# Mutations in a minibinder against a putative secreted protein from Cytophagales

A tryptophan on a helix, close to a proline-containing loop, was the most distinctive residue of this site on a putative secreted protein (Por secretion system target) from Cytophagales. Another loop presented an asparagine and a tyrosine. Binding was never measured, and all structures and outcomes here were computed.

Target sequence: MKQFLLIGMIAMLWLGGSTTARACSCMDGGAFLTIAEKAAWTPGTLMVRAEVRDHEAHGMDVKVLEVLNGSEEKSVIRVWGDPGFMCRLYTNGFKKGDKLVLILHRIDNAYYEDERNGDYSLNGCGTYVLREDKSITGRITASDKEMSSRQFYRELERILDKNRPDMARVYPSPVVDKLLTVKVPALRQPTILAQIITTTGQTLQTRELESGKQHEWDVSTLAQGIYIIRFRTEHQTYTRRFVKQ

Starting binder sequence: MVEEIKVSLDGEKGALLAARVDPDRKENERELRRIFEELQRRNPEALLVSADGKEAYEIFQRRYPDAEYESTFNYGGKTVLVYREGDILYFLIV

Computed backbone of the complex, before any changes:
């Protein structure tokens, strides 16, 4: 009788000890498009199409194929995952050449091992990554696990447009005429900086735009293609995509 | 020892917590999290706010226009936005 009770107590201690290594108590942030809705207005976020490169420690390098929201000038960024005790996604489940759609948080106050300010972290408390192959797959919404790329990016842009706070609007896309309209909201600052850049980050044109006004931007000198307008205010930097025909 | 500064947002759309810090020292994320945890412990209702986080963010931007964004972290299913204005850290829960 007494020996069985002692053995039972020892076994319980062993089982209890093994569970602490994987305990990350966080609430599920939801599906990708739910998270994108918050990311549209949350500073310090970056949304990209990316291709997985090499892994190192608890992180991976990704090649930025396209910036969908936020601003990043580097063509390769470091994405840090879970080292074993953080509320992040493990990065070792992604293979070199995998194409991903990522919602990332910029690391601005690095403290752990080789992490650096300007690197990014991949949150595990919700769906912050989708796979892109012939279609978009993953937990896109509560019910949708797969969409065509065209349907997905159309829906994503609609969500971003709806949820960006007090941001400049850019239209049309594609530009049918030579003039791109930029509507700047009324801000406390008198002007904002706007830059037309390539998808690889090369600055092509720069303008200072008056707050609270609509501007026409002559883009007739731009070759046919995809372009980014980067807006810089006192408190945030953000981007909008347009197509020149 | 965390020196709390009493703050609030109009309409209580989201919780705002603040602390006075050394203006010449930049906290890392672990230190920021520890400061926030102490403030939140003193203000247990802060994580129970169900207000629209986007509206709270917009109100904060209007009321504290000189506060500079510093970082973001997750806590208790919420997003914590960290802003700095001189020797004051603001923690906006959205």
């Amino acid at each position: 009788m007494k020996q069985f009770l002692l053995i039972g107590m020892i076994a319980m201690l062993w089982l209890g000890g093994s569970t602490t290594a994987r305990a990350c108590s966080c609430m599920d942030g939801g599906a990708f498009l739910t998270i994108a809705e918050k990311a549209a207005w949350t500073p310090g976020t970056l949304m990209v199409r990316a291709e997985v490169r090499d892994h190192e420690a608890h992180g991976m390098d990704v090649k930025v194929l396209e910036v969908l929201n936020g601003s990043e000038e580097k063509s390769v960024i470091r994405v840090w995952g879970d080292p074993g005790f953080m509320c992040r996604l493990y990065t070792n489940g992604f293979k070199k050449g995998d194409k991903l759609v990522l919602i990332l948080h910029r690391i601005d106050n690095a403290y752990y091992e080789d992490e650096r300010n300007g690197d990014y972290s991949l949150n595990g408390c919700g769906t912050y990554v989708l796979r892109e192959d012939k279609s978009i797959t993953g937990r896109i919404t509560a019910s949708d696990k797969e969409m065509s790329s065209r349907q997905f990016y159309r829906e994503l842009e609609r969500i971003l447009d709806k949820n960006r706070p007090d941001m400049a609007r850019v239209y049309p896309s594609p530009v049918v005429d030579k003039l791109l309209t930029v509507k700047v909201p009324a801000l406390r600052q008198p002007t904002i900086l706007a830059q037309i850049i390539t998808t690889t980050g090369q600055t092509l044109q720069t303008r200072e735009l008056e707050s609270g006004k609509q501007h026409e931007w002559d883009v007739s000198t731009l070759a046919q293609g995809i372009y980014i307008i980067r807006f810089r205010t006192e408190h945030q930097t953000y981007t909008r995509r347009f197509v020149k025909q | 020892m965390v020196e709390e500064i009493k703050v609030s947002l109009d309409g209580e759309k989201g919780a705002l917590l603040a602390a006075r810090v050394d203006p010449d020292r930049k906290e890392n994320e672990r230190e920021l999290r520890r400061i926030f945890e102490e403030l939140q412990r003193r203000n247990p209702e802060a994580l129970l706010v169900s207000a629209d986080g986007k509206e709270a963010y917009e109100i904060f931007q209007r009321r504290y226009p000189d506060a500079e964004y510093e970082s973001t972290f997750n806590y208790g299913g919420k997003t914590v936005l960290v802003y700095r204005e001189g020797d004051i850290l603001y923690f906006l829960i959205v």

Initially, binder K54, Y57 and V94 surrounded target W41, while binder Y57, Y69 and L81 covered target P43. The start of the binder's first helix met target N109 and Y111. Each mutant was made from, and compared with, the template, meaning the best design up to that point.

## 1. E29D and G76R

The E29D/G76R mutant ranked better than the starting design and became the template. In the first helix, D29 kept the backbone hydrogen bond to target N109 and the packing against Y111, and its shorter side chain also rested against N109. Binder loop residue R76 only grazed target S25 and M27. This comparison did not separate the two mutations.

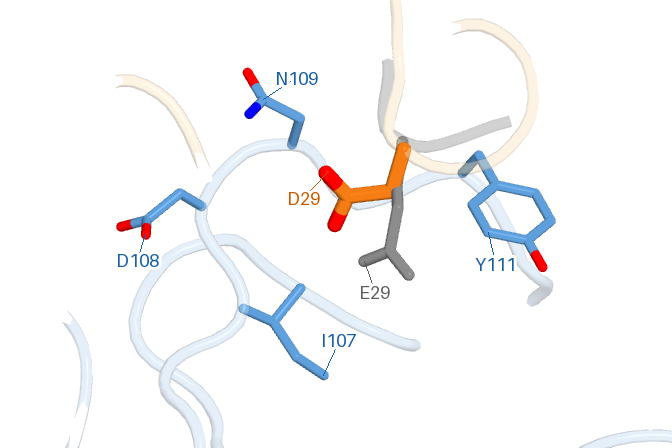
E29D beside target I107, D108, N109 and Y111, with the old side chain gray, the new one orange and target residues blue. Here and below, any dashes link polar atoms that lie close in one sampled model; a bond that most other predictions lack is treated as absent in the text.

## 2. R30I and Y57W

Together, R30I and Y57W scored far below the template. I30, in the first helix, still lay against target Y111. In the third helix, W57 retained contact with target W41 but lost P43. The binder shifted, and its D29 and E70 lost their backbone hydrogen bonds to target N109. The larger ring may have fitted poorly, although R30I could also have contributed.

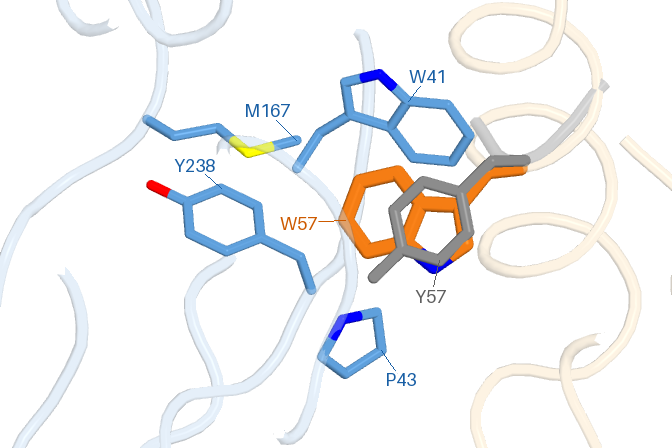
Y57W near target W41 and P43, with the old binder superimposed on the new pose.

## 3. E27F and I59A

E27F with I59A was predicted to be neutral and was not retained. Binder loop position 27 only brushed target N109 with either side chain, and position 59, in the third helix, had no persistent target contact before or after.

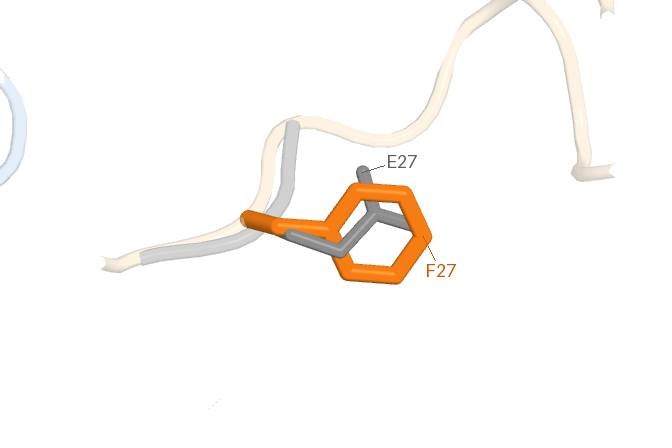
E27F, with the old binder superimposed on the new pose and no target residue near enough to draw.

## 4. D29V and N74D

Combining D29V and N74D gave a mutant that ranked worse. V29 preserved the backbone bond and packing with target N109 but lost Y111. In the second strand, N74 had hydrogen-bonded to target N123 and Y128, whereas D74 bonded only to N123 and no longer packed against it. A backbone bond to N109 also passed from binder E70 to E27. Neither mutation could be blamed individually.

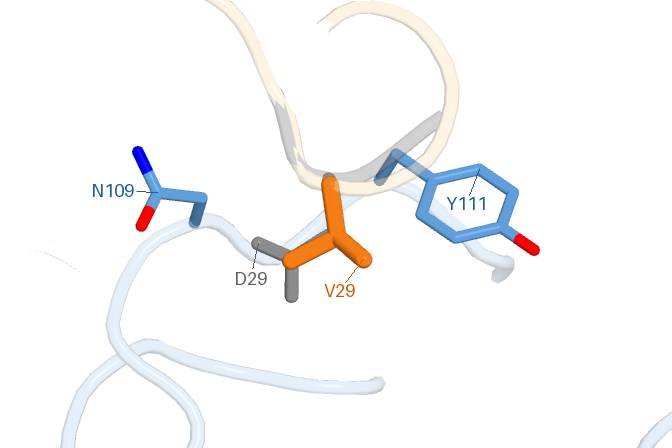
D29V near target N109 and Y111, with the old binder superimposed on the new pose.

## 5. L32Y

L32Y was predicted to be deleterious in this template. Both leucine and tyrosine at this first-helix position made only marginal contact with target N109. Elsewhere, binder N74 lost its hydrogen bond to target Y128, but the contacts offered no clear explanation.

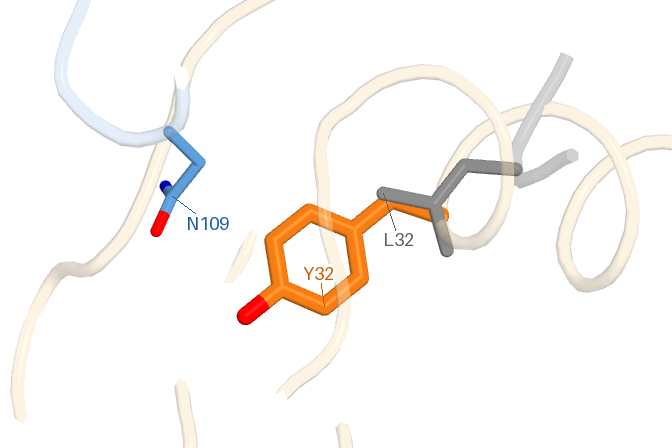
L32Y beside target N109.

## 6. E70V

E70V scored level with the template and was set aside. This second-strand residue bonded to target N109 through its backbone, which valine could do as well as glutamate, probably explaining the tolerance. Binder D29 gained a hydrogen bond to N109 without evident benefit.

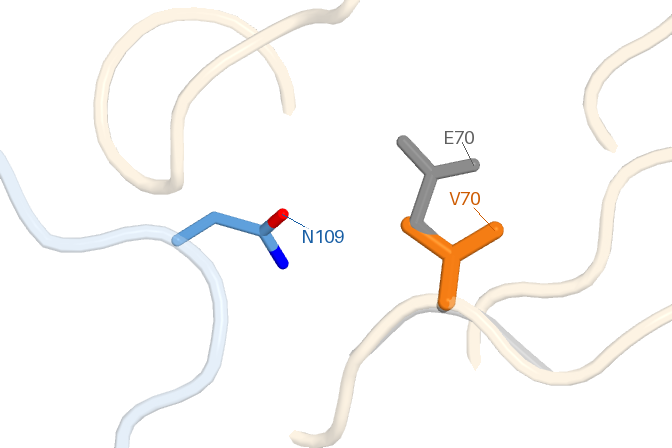
E70V beside target N109.

## 7. G53Y

The G53Y mutant ranked far worse. Glycine in the third helix had scarcely contacted target W41, whereas tyrosine pressed against both K38 and W41. However, hydrogen bonds from binder K54 to the target N163 backbone and from binder N74 to target Y128 disappeared. The added bulk may have kept the helix from seating properly.

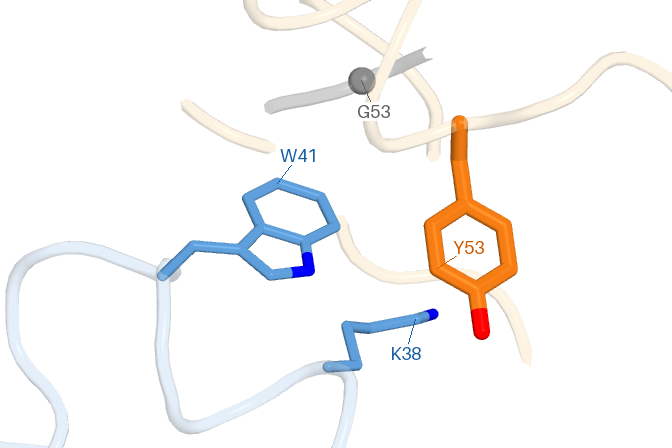
G53Y beside target K38 and W41.

## 8. T72R

T72R was predicted to be beneficial and was carried forward. In the second strand, threonine had bonded to the backbone of target P43 and packed against H105. Arginine kept both interactions, added a hydrogen bond to T42 and lay along G44 and T45. Binder L81 also gained contact with T42. A long side chain ending in hydrogen-bond donors apparently suited this target loop.

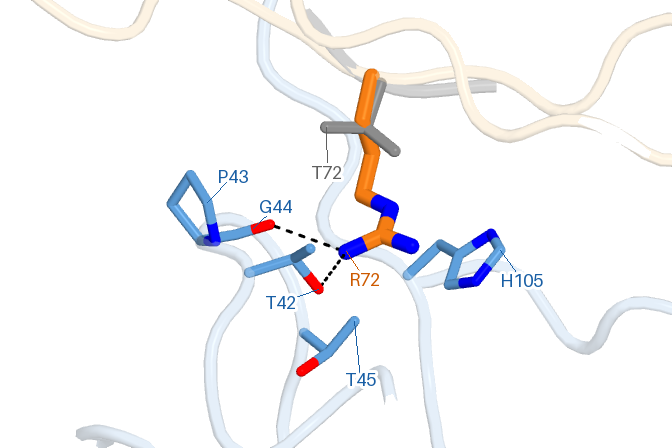
T72R with target T42, P43, G44, T45 and H105.

## 9. G53W

G53W scored far below the new template. Like tyrosine, tryptophan contacted target K38 and W41, while binder K54 lost its bond to the target N163 backbone. Both aromatic substitutions thus added contacts yet fared badly, suggesting that position 53 had little room to spare.

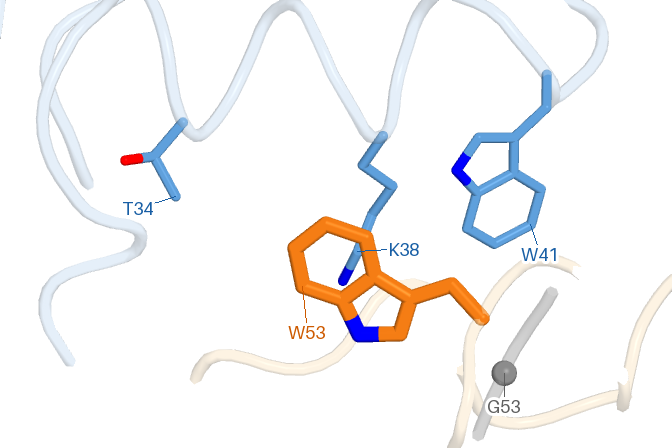
G53W beside target T34, K38 and W41.

## 10. K54D

K54D was predicted to be strongly deleterious. The third-helix lysine had lain against target W41 and bonded to the N163 backbone. The mutant could not be placed reliably on the target, so its contacts were unknown. Short, negatively charged aspartate was probably a poor substitute for lysine's long hydrocarbon stem beside an aromatic ring.

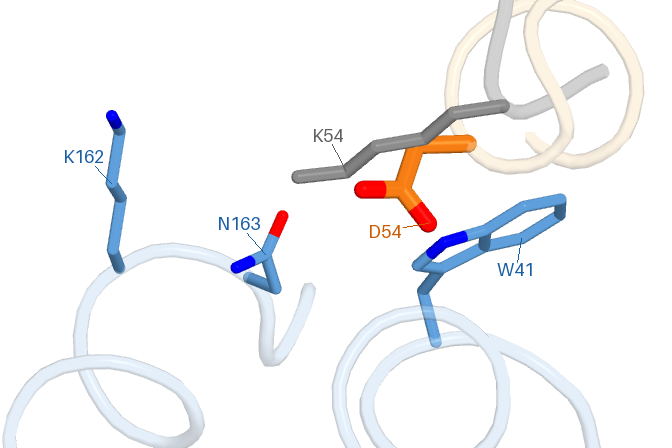
K54D near target W41, K162 and N163, with the mutant superimposed on the earlier pose.

## 11. E27L, L32Y and E70V

The E27L/L32Y/E70V mutant scored above the template and replaced it. Loop residue L27 remained peripheral to target N109, and V70 kept its backbone bond there. Y32 now packed against N109, as did binder N28, while binder D29 gained a hydrogen bond to the N109 backbone.

In an earlier template, L32Y alone had ranked worse and E70V alone had been neutral. Their effects may therefore have depended on context, or E27L may have contributed; no single mutation could be credited.

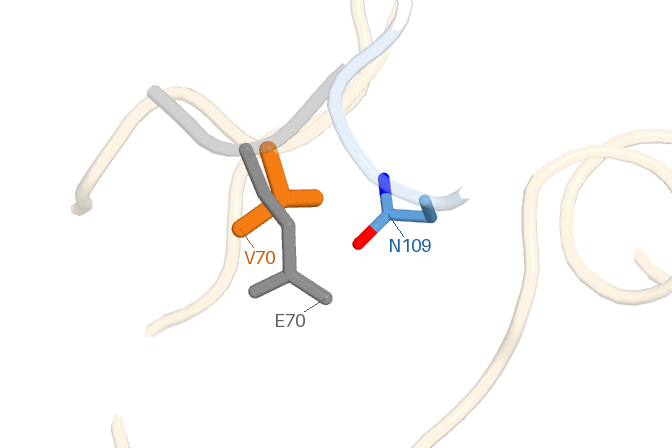
E70V beside target N109.

## 12. D29E

Restoring glutamate through D29E produced a mutant that ranked worse. Binder D29 had hydrogen-bonded to both the backbone and side chain of target N109, and packed against N109 and Y111. E29 only skimmed these residues, and binder Y32 also lost its packing against N109. Because charge was unchanged, the extra methylene group probably spoiled a close fit.

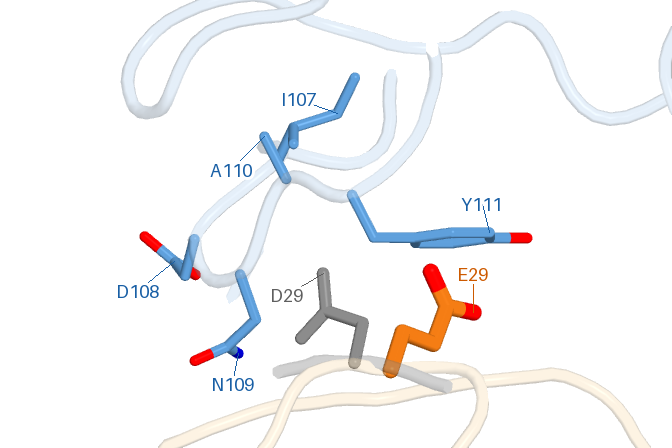
D29E beside target residues I107 to Y111.

## 13. K54M, N74Y and R76M

With K54M, N74Y and R76M together, the mutant scored below the template. M54 retained lysine's contact with target W41 and added N163 and P165. Y74 exchanged hydrogen bonds to target N123 and Y128 for one to the M27 backbone, and packed against M27 and C125. Binder position 76 still hardly reached M27.

Meanwhile, binder D29 lost a bond to the target N109 backbone, and binder T79 lost its bond to target K38. The contacts did not identify which mutation was responsible.

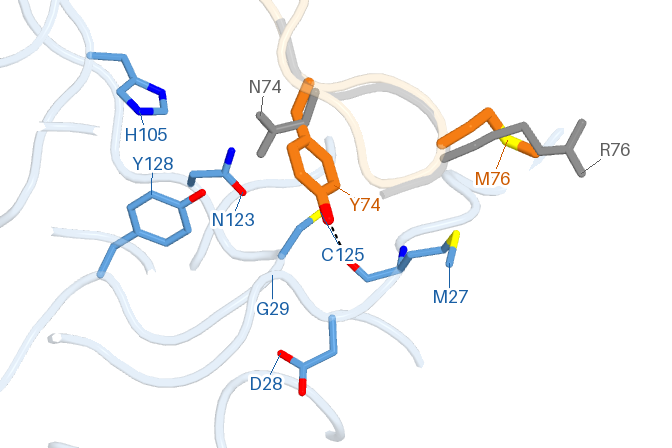
N74Y and R76M near target M27, H105, N123, C125 and Y128.

## 14. L27I and N74V

L27I with N74V ranked about the same as the template, which was kept. I27, like leucine, stayed at the edge of target N109. V74 gave up the hydrogen bonds to target N123 and Y128, leaving only glancing contacts. Also lost were binder N28's packing against N109, a D29 bond to the N109 backbone and the T79 bond to target K38. These interactions appeared dispensable here, although no new contact explained the tolerance.

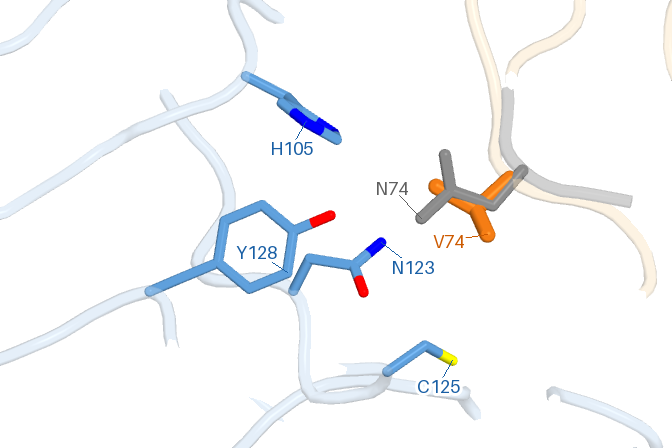
N74V near target H105, N123, C125 and Y128.

## 15. D29R

D29R ranked far worse than the template. Aspartate had fitted closely against target N109 and Y111, whereas the arginine mutant yielded no trustworthy placement. Greater length, reversed charge or both may have been incompatible with this loop.

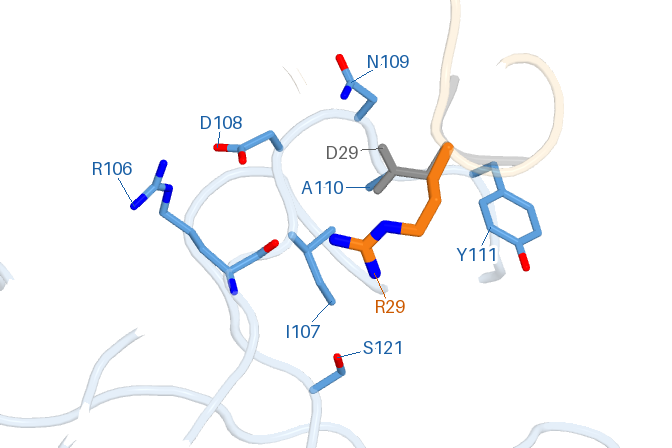
D29R near target R106, D108, N109 and Y111, with the mutant superimposed on the earlier pose.

## Final design and target preferences

The best design was mutant 11, which carried E27L, E29D, L32Y, E70V, T72R and G76R. It ranked far better than the start, and its interface was predicted with confidence.

Final binder sequence: MVEEIKVSLDGEKGALLAARVDPDRKLNDREYRRIFEELQRRNPEALLVSADGKEAYEIFQRRYPDAEYVSRFNYRGKTVLVYREGDILYFLIV

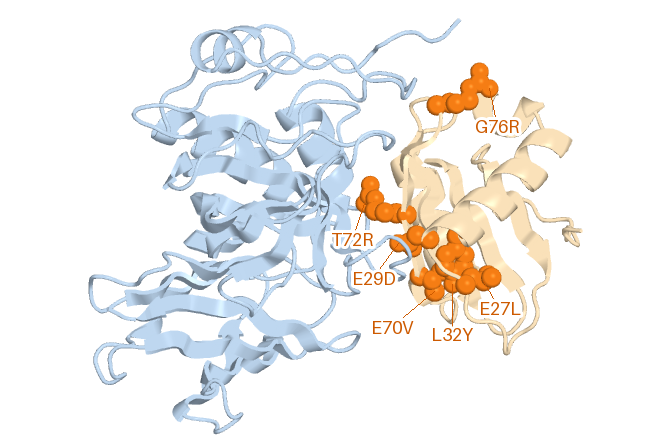
The final complex, with the target pale blue, the binder pale orange and side chains that differ from the start as orange spheres.

At target N109 and Y111, the predictions favored a short, hydrogen-bonding aspartate at binder position 29, accompanied by packing from N28, R30 and Y32 and a backbone bond from position 70. Along target T42 to T45, they favored a long hydrogen-bond donor, binder R72, with Y69 and L81 covering P43. Around target W41, the preferred binder retained a long side chain at 54, tyrosine at 57, valine at 94 and glycine at 53.

Binder positions 27 and 70 tolerated different side chains, and the hydrogen bonds of N74 appeared optional. The predictions argued against aromatic bulk at 53, aspartate at 54, glutamate or arginine at 29, and the R30I/Y57W pair. Tyrosine at 32 was favored only in combination with other mutations.